# Fitting a nanobody to a bacterial monooxygenase

The target is an antibiotic biosynthesis monooxygenase from Pseudomonadota, or possibly one domain of it.

Target sequence: MSAALKRPRRPRHPETDPEGGTMLGIIATLTIKPGTNAAFEETMGKLAAAVRAGEPGNKLYALHKTDDANVYVMLERYDDQAALDAHRASPHFKDLGRKLGDYLAARPQVQVMQEV

Starting nanobody: QVQLQESGGGLVQAGGSLRLSCAASGGKFSRYDMGWFRQAPGKEREFVAASDAFGVTTYYADSVRGRFTISRDNAKNTVYLEMNSLKPEDTAVYYCAADQPLGLGIEDGKNIDFWGQGTQVTVSS

Predicted structure:
């Protein structure tokens, strides 16, 4: 991340400088069915590995436990909207996301945020 | 693999009603957001209605809100679209769609996992 993290422009145009644009942050809260923790974490681990290997526009993809054993938080960062769109369209996200549906108890709560 | 089969299309007079059904097989129906899209000749496919996988929230395009009702029956692996007060502009092929529920919402129409083959609805004036 460059020291000039501000963003110049509302970015409907191609960015020629790969650094310093408006990065996106994501908080995803994932509530799982009781007792599915190990399978959920294993599947999320595979997803995180695939994101690190295949998504150069992702800069953070980390699952966190919370004080509630059935609630996890995923923290994510992307270079821009195109990087987030690529994540959501990727075969690894679609394939492993279907498996995660077996463990979820509720629709994930997702906040998308812009870095200042 | 999920397979989706639409039925219930046909010819109807303006002001009339139809009920579409979409039966799903080959997967865990209760794990998918289910939706209806439509495509008129020469136009892009557009969102009509969706029911989330968790059974809590339904969504409608502005053009059909108040006239169409989506519902689902997980025991029968079927999603329905009840269409009332039909207008000639509702004429289209209607497609059933299923997508995984990772918080993106099927209504965007992007990266849909599975599509049905479509059923024709024709509304005559």
């Amino acid at each position: 991340m460059s020291a000039a993290l501000k963003r110049p422009r509302r970015p409907r145009h191609p960015e020629t400088d790969p650094e310093g644009g408006t990065m996106l942050g994501i908080i995803a809260t994932l509530t799982i069915k009781p007792g599915t923790n190990a399978a959920f974490e294993e599947t999320m681990g595979k997803l995180a590995a695939a994101v690190r290997a295949g998504e150069p526009g992702n800069k953070l993809y980390a699952l966190h436990k919370t004080d509630d054993a059935n609630v996890y938080v995923m923290l994510e960062r992307y270079d821009d909207q195109a990087a987030l769109d690529a994540h959501r369209a990727s075969p690894h996200f679609k394939d492993l996301g279907r498996k995660l549906g077996d463990y979820l108890a509720a629709r994930p709560q997702v906040q998308v945020m812009q870095e200042v | 693999q999920v397979q989706l089969q639409e039925s219930g299309g046909g010819l109807v007079q303006a002001g009339g009603s139809l009920r579409l059904s979409c039966a799903a097989s080959g997967g865990k129906f209760s794990r998918y957001d289910m939706g209806w899209f439509r495509q008129a000749p020469g136009k892009e496919r557009e969102f009509v209605a969706a029911s989330d996988a968790f059974g809590v929230t339904t969504y409608y395009a502005d053009s059909v809100r108040g006239r169409f009702t989506i519902s689902r029956d997980n025991a029968k692996n079927t999603v329905y679209l009840e269409m009332n007060s039909l207008k000639p502009e509702d004429t289209a092929v209607y497609y059933c769609a299923a997508d995984q529920p990772l918080g993106l919402g099927i209504e965007d129409g992007k990266n849909i996992d599975f599509w049905g083959q479509g059923t024709q609805v024709t509304v005559s004036s």

The site runs from the target's Asp85 to Pro108, a largely helical stretch followed by a loop. Nothing here has been measured in a lab: every structure and every effect on binding is a computed prediction.

Each candidate makes one swap in the parent sequence, the best design so far. Swaps always refer to the nanobody, whose binding loops are CDR1, CDR2 and CDR3. The starting design cannot be placed on the target with confidence.

## 1. K28R

Lys28 in CDR1 becomes arginine, with no reliable contacts to go on. The predicted effect of K28R on binding: none. The positive charge is preserved, the nanobody's placement stays uncertain, and the swap is dropped.

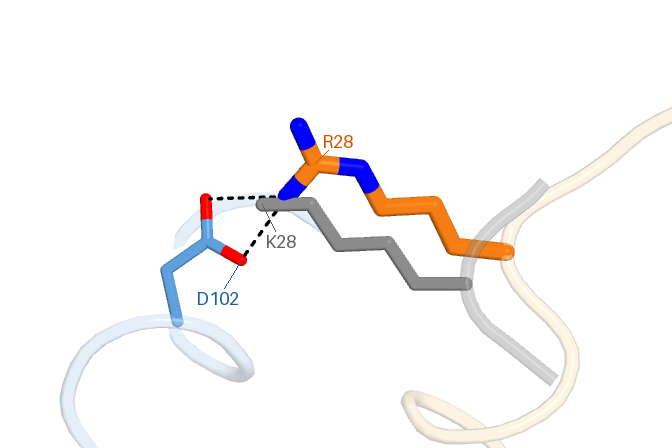
K28R is shown with the target's Asp102, with the old side chain in gray, the new one in orange and the target residue in blue. The close-ups each come from a single predicted structure, whose polar contacts are dashed; the text counts only contacts that most of the models share.

## 2. Y32G

Tyr32 in CDR1, whose partners are also unknown, becomes glycine. The Y32G change seems to do nothing to predicted binding. There is still no trustworthy complex, so this says little about the ring's value in a formed interface. Tyrosine stays.

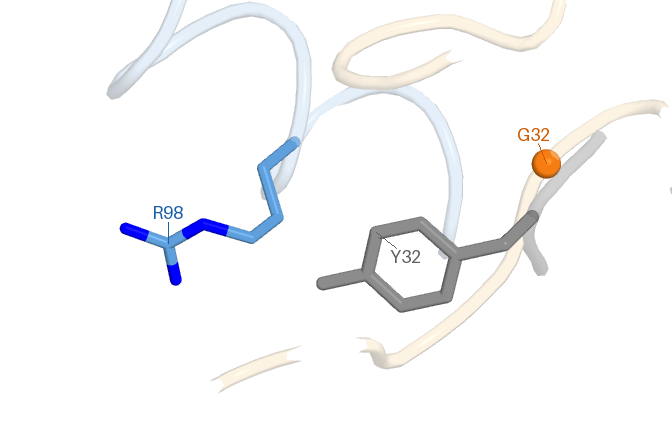
Y32G is shown with the target's Arg98.

## 3. D99H

Histidine replaces the negatively charged Asp99 in CDR3, which has no established contacts. With D99H, predicted binding suffers. Neither version docks convincingly, so contacts cannot explain the loss. Aspartate stays.

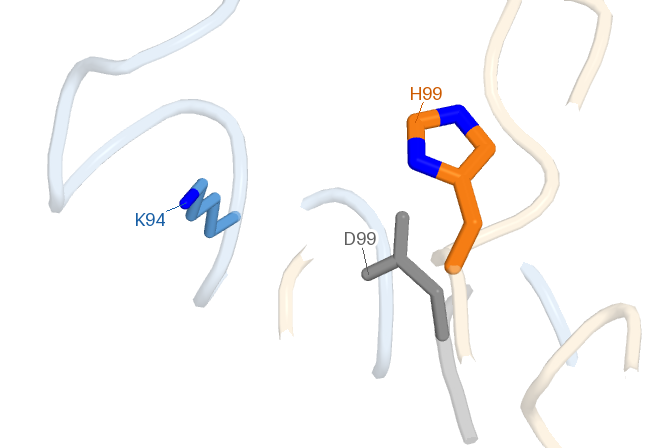
D99H is shown with the target's Lys94.

## 4. L104G

The nanobody's Leu104, another CDR3 residue without known partners, becomes glycine. The direction of predicted binding: upward.

The nanobody now settles into a definite position, with Gly104 just grazing the target's Arg88. So faint a contact is unlikely to supply the gain. Leucine may have been a poor match for this polar spot, or glycine may let the loop bend differently. L104G enters the parent sequence.

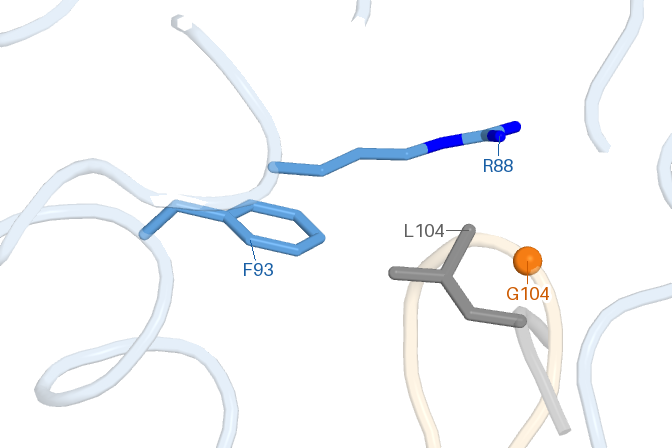
L104G is shown with the target's Arg88 and Phe93.

## 5. I112W

Ile112 in CDR3, which brushes the target's Lys94, becomes tryptophan. The I112W change seems to hurt predicted binding. The nanobody's placement turns uncertain again, perhaps because the large ring disturbs the base of CDR3. Isoleucine stays.

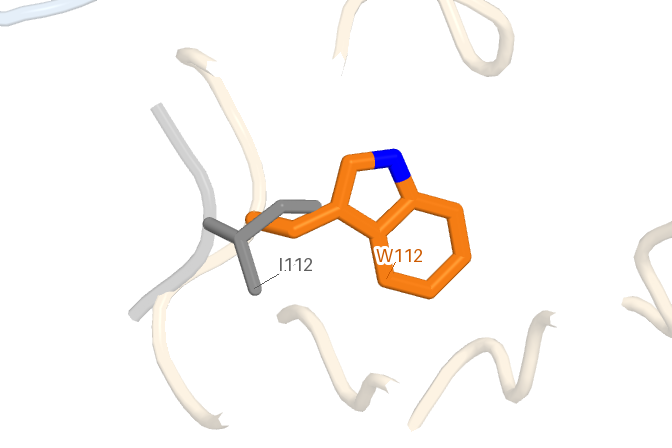
I112W is shown with no target residue close enough to draw.

## 6. L102I

Leu102 in CDR3 rests against the target's Phe93, Gly97 and Leu100, and this candidate makes it isoleucine. Predicted binding is essentially unaffected.

Ile102 keeps those partners and reaches the target's Pro108, while the nanobody's Gln100 loses contact with the target's Gly97. Both side chains suit this hydrophobic patch, and the gain and loss may cancel. The parent sequence is unchanged.

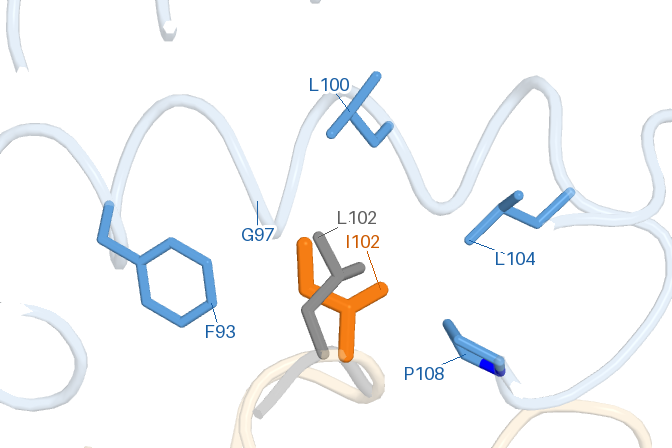
L102I is shown with the target's Phe93, Gly97, Leu100, Leu104 and Pro108.

## 7. D33N

Asp33 in CDR1 forms a salt bridge with the target's Arg107. Asparagine offers a similar shape without the charge. The net effect on predicted binding: none to speak of.

Asn33 makes no lasting target contact, though the nanobody's Leu102 picks up the target's Leu30. Either that packing compensates or the bridge contributes little, as is common for charges exposed to water. Aspartate stays.

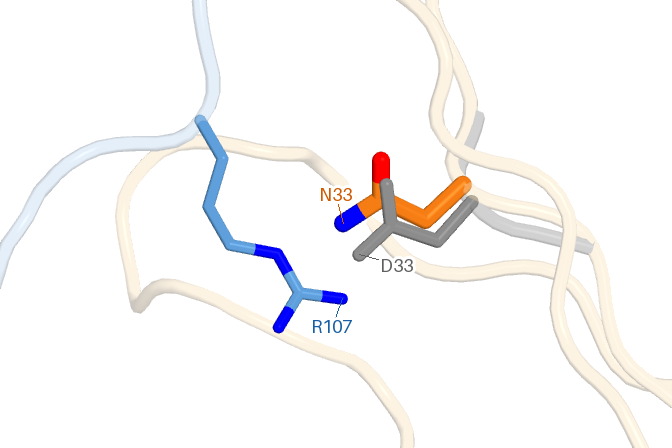
D33N is shown with the target's Arg107.

## 8. N111F

Asn111 in CDR3 lies against the target's Ala89 and makes a backbone hydrogen bond to its Lys94. Here it becomes phenylalanine. The N111F change seems to hurt modelled binding.

The complex is no longer well defined. Phenylalanine could in principle make the same backbone bond, so the likelier problem is a bulky ring displacing the loop. Asparagine stays.

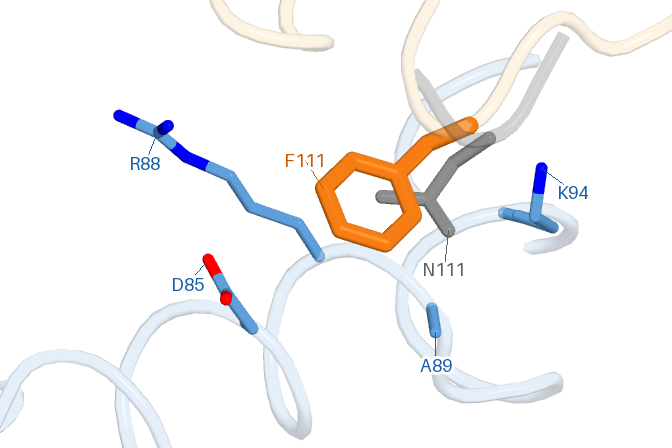
N111F is shown with the target's Asp85, Arg88, Ala89 and Lys94.

## 9. Y32W

In the current parent sequence, Tyr32 leans on the target's Arg98. This candidate enlarges it to tryptophan, and predicted binding suffers.

Trp32 finds no stable partner. The nanobody's Lys28 and Asp99 also lose their salt bridges to the target's Asp102 and Lys94, respectively, while its Gln100 leaves the target's Arg98 and gains Phe93. The larger ring probably shifts both CDR1 and CDR3 out of alignment. Tyrosine stays.

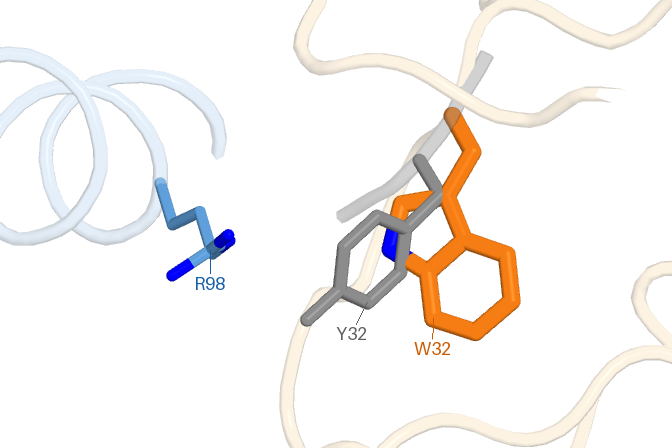
Y32W is shown with the target's Arg98.

## 10. Q100G

Gln100 in CDR3 lies across the target's Lys94, Gly97 and Arg98. Glycine removes that side chain entirely. The direction of predicted binding: upward.

Gly100 only skims the target's Arg98, so direct contacts do not explain the improvement. Glutamine may have crowded the helix, or glycine may allow a more comfortable turn. A side chain can touch the target without helping. Q100G joins L104G in the parent sequence.

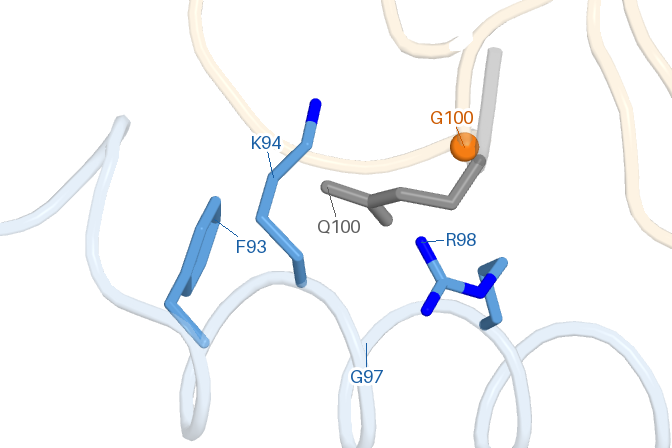
Q100G is shown with the target's Phe93, Lys94, Gly97 and Arg98.

## 11. D33G

Asp33, still paired with the target's Arg107, now becomes glycine. The D33G change seems to hurt predicted binding.

Gly33 has no consistent target contact. The nanobody's Tyr59 loses its packing against the target's Arg107, and its Leu102 leaves the target's Leu100. New contacts fail to compensate: Pro101 in CDR3 meets the target's Gly97 and Gly101, and the nanobody's Gly104 makes a backbone hydrogen bond to that same Arg107.

Since asparagine gives up the salt bridge at no clear cost, lost charge is an unlikely explanation by itself. A side chain at position 33 probably helps support the neighboring loops. Aspartate stays.

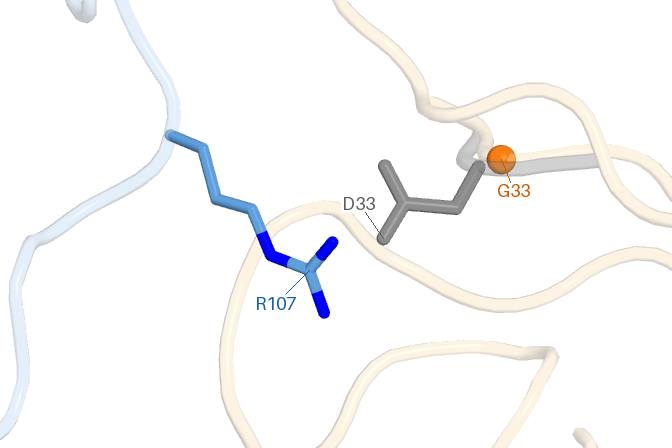
D33G is shown with the target's Arg107.

## 12. R31N

Arg31 in CDR1 stretches along the target's Arg98 and Lys99 and forms a salt bridge with its Asp102. With asparagine in its place, predicted binding suffers.

Asn31 is well connected: it hydrogen bonds to the target's Asp102 and Arg98 backbone, and touches its Gly101. Those contacts apparently cannot replace arginine's charge and reach, so arginine stays.

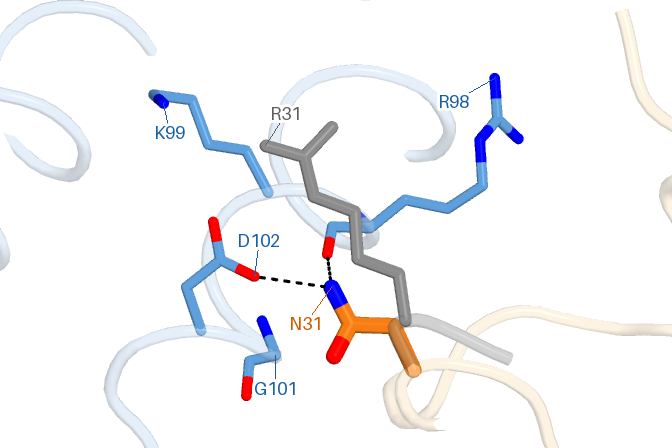
R31N is shown with the target's Arg98, Lys99, Gly101 and Asp102.

## 13. G104Y

Gly104, in light contact with the target's Arg88, becomes tyrosine. The direction of predicted binding: upward.

Tyr104 sits against the target's Asp85 and Arg88 and hydrogen bonds to the aspartate, although the nanobody's Asn111 loses the target's Ala89. Leucine's trouble here was therefore probably not size alone. Tyrosine offers a flat ring and a polar hydroxyl, a plausible better match for charged neighbors. G104Y is carried forward.

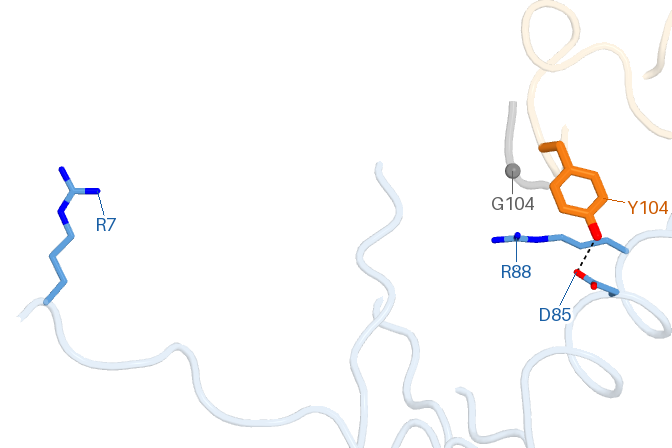
G104Y is shown with the target's Arg7, Asp85 and Arg88.

## 14. R31G

Arg31, still lying along the target's Arg98 and Lys99 and paired with its Asp102, becomes glycine. The R31G change seems to hurt computed binding.

Gly31 holds on to none of those partners. Together with R31N, this suggests that the position needs length, positive charge or both. Arginine stays.

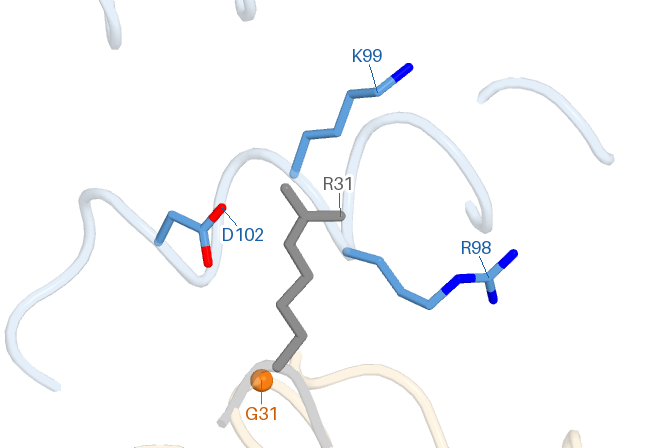
R31G is shown with the target's Arg98, Lys99 and Asp102.

## 15. L102I

This swap returns in a parent sequence that has since gained Gly100 and Tyr104. Leu102 now touches the target's Phe93, Gly97, Leu100 and Pro108. With L102I, predicted binding improves.

Ile102 gives up the target's Leu100 but keeps the others. Elsewhere, the nanobody's Pro101 gains the target's Gly97, and its Asn111 recovers the target's Ala89. Isoleucine branches closer to the backbone, which may seat the altered loop better. The same swap made no clear difference in candidate 6, so its value appears to depend on Q100G, G104Y or both. It is kept.

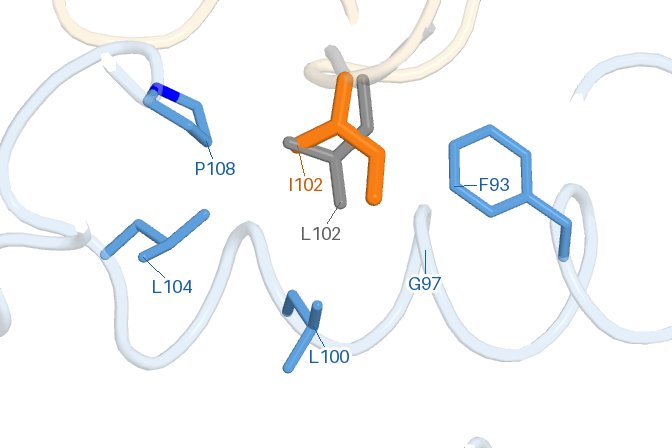
L102I is shown with the target's Phe93, Gly97, Leu100, Leu104 and Pro108.

## The resulting design

Candidate 15 is the best overall, differing from the start by Q100G, L102I and L104Y, all in CDR3. Its predicted binding is far better than the starting design's, and its interface is modelled with confidence.

Final nanobody: QVQLQESGGGLVQAGGSLRLSCAASGGKFSRYDMGWFRQAPGKEREFVAASDAFGVTTYYADSVRGRFTISRDNAKNTVYLEMNSLKPEDTAVYYCAADGPIGYGIEDGKNIDFWGQGTQVTVSS

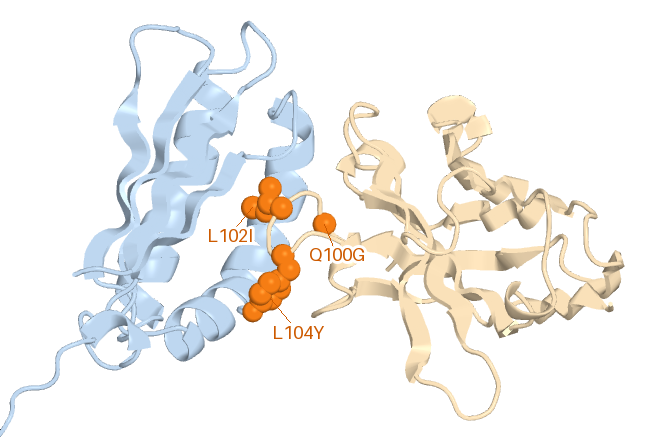
The whole final complex shows the target in pale blue, the nanobody in pale orange and the side chains that differ from the start as orange spheres.

## What this target wants from a binder

The predictions favor a hydrophobic contact surrounded by complementary charges. Binder position 102 needs to fit the target's Phe93, Gly97 and Pro108, and isoleucine beats leucine once Gly100 and Tyr104 are present. Position 100 favors glycine over glutamine, beside a Pro101 that rests on the helix. Position 104 favors tyrosine, which can both pack and hydrogen bond at the target's Asp85 and Arg88 patch.

Acidic binder residues meet the target's basic ones: Asp99 pairs with Lys94, Asp113 with Lys94 and Arg98, and Asp33 and Glu107 with Arg107. In return, the binder's Lys28 and Arg31 pair with the target's Asp102. In CDR2, Phe54 covers the target's loop from Leu104 to Arg107, and Tyr59 holds that arginine. Binder positions 54, 59, 101, 107 and 113 are never swapped, so their roles rest on modelled contacts alone.

The predictions favor keeping the binder's Arg31 long and positive, Asp99 acidic, and position 33 aspartate or asparagine rather than glycine. They also argue against tryptophan at 32 and bulky aromatic rings at 111 or 112, where extra size appears to unsettle the wider interface.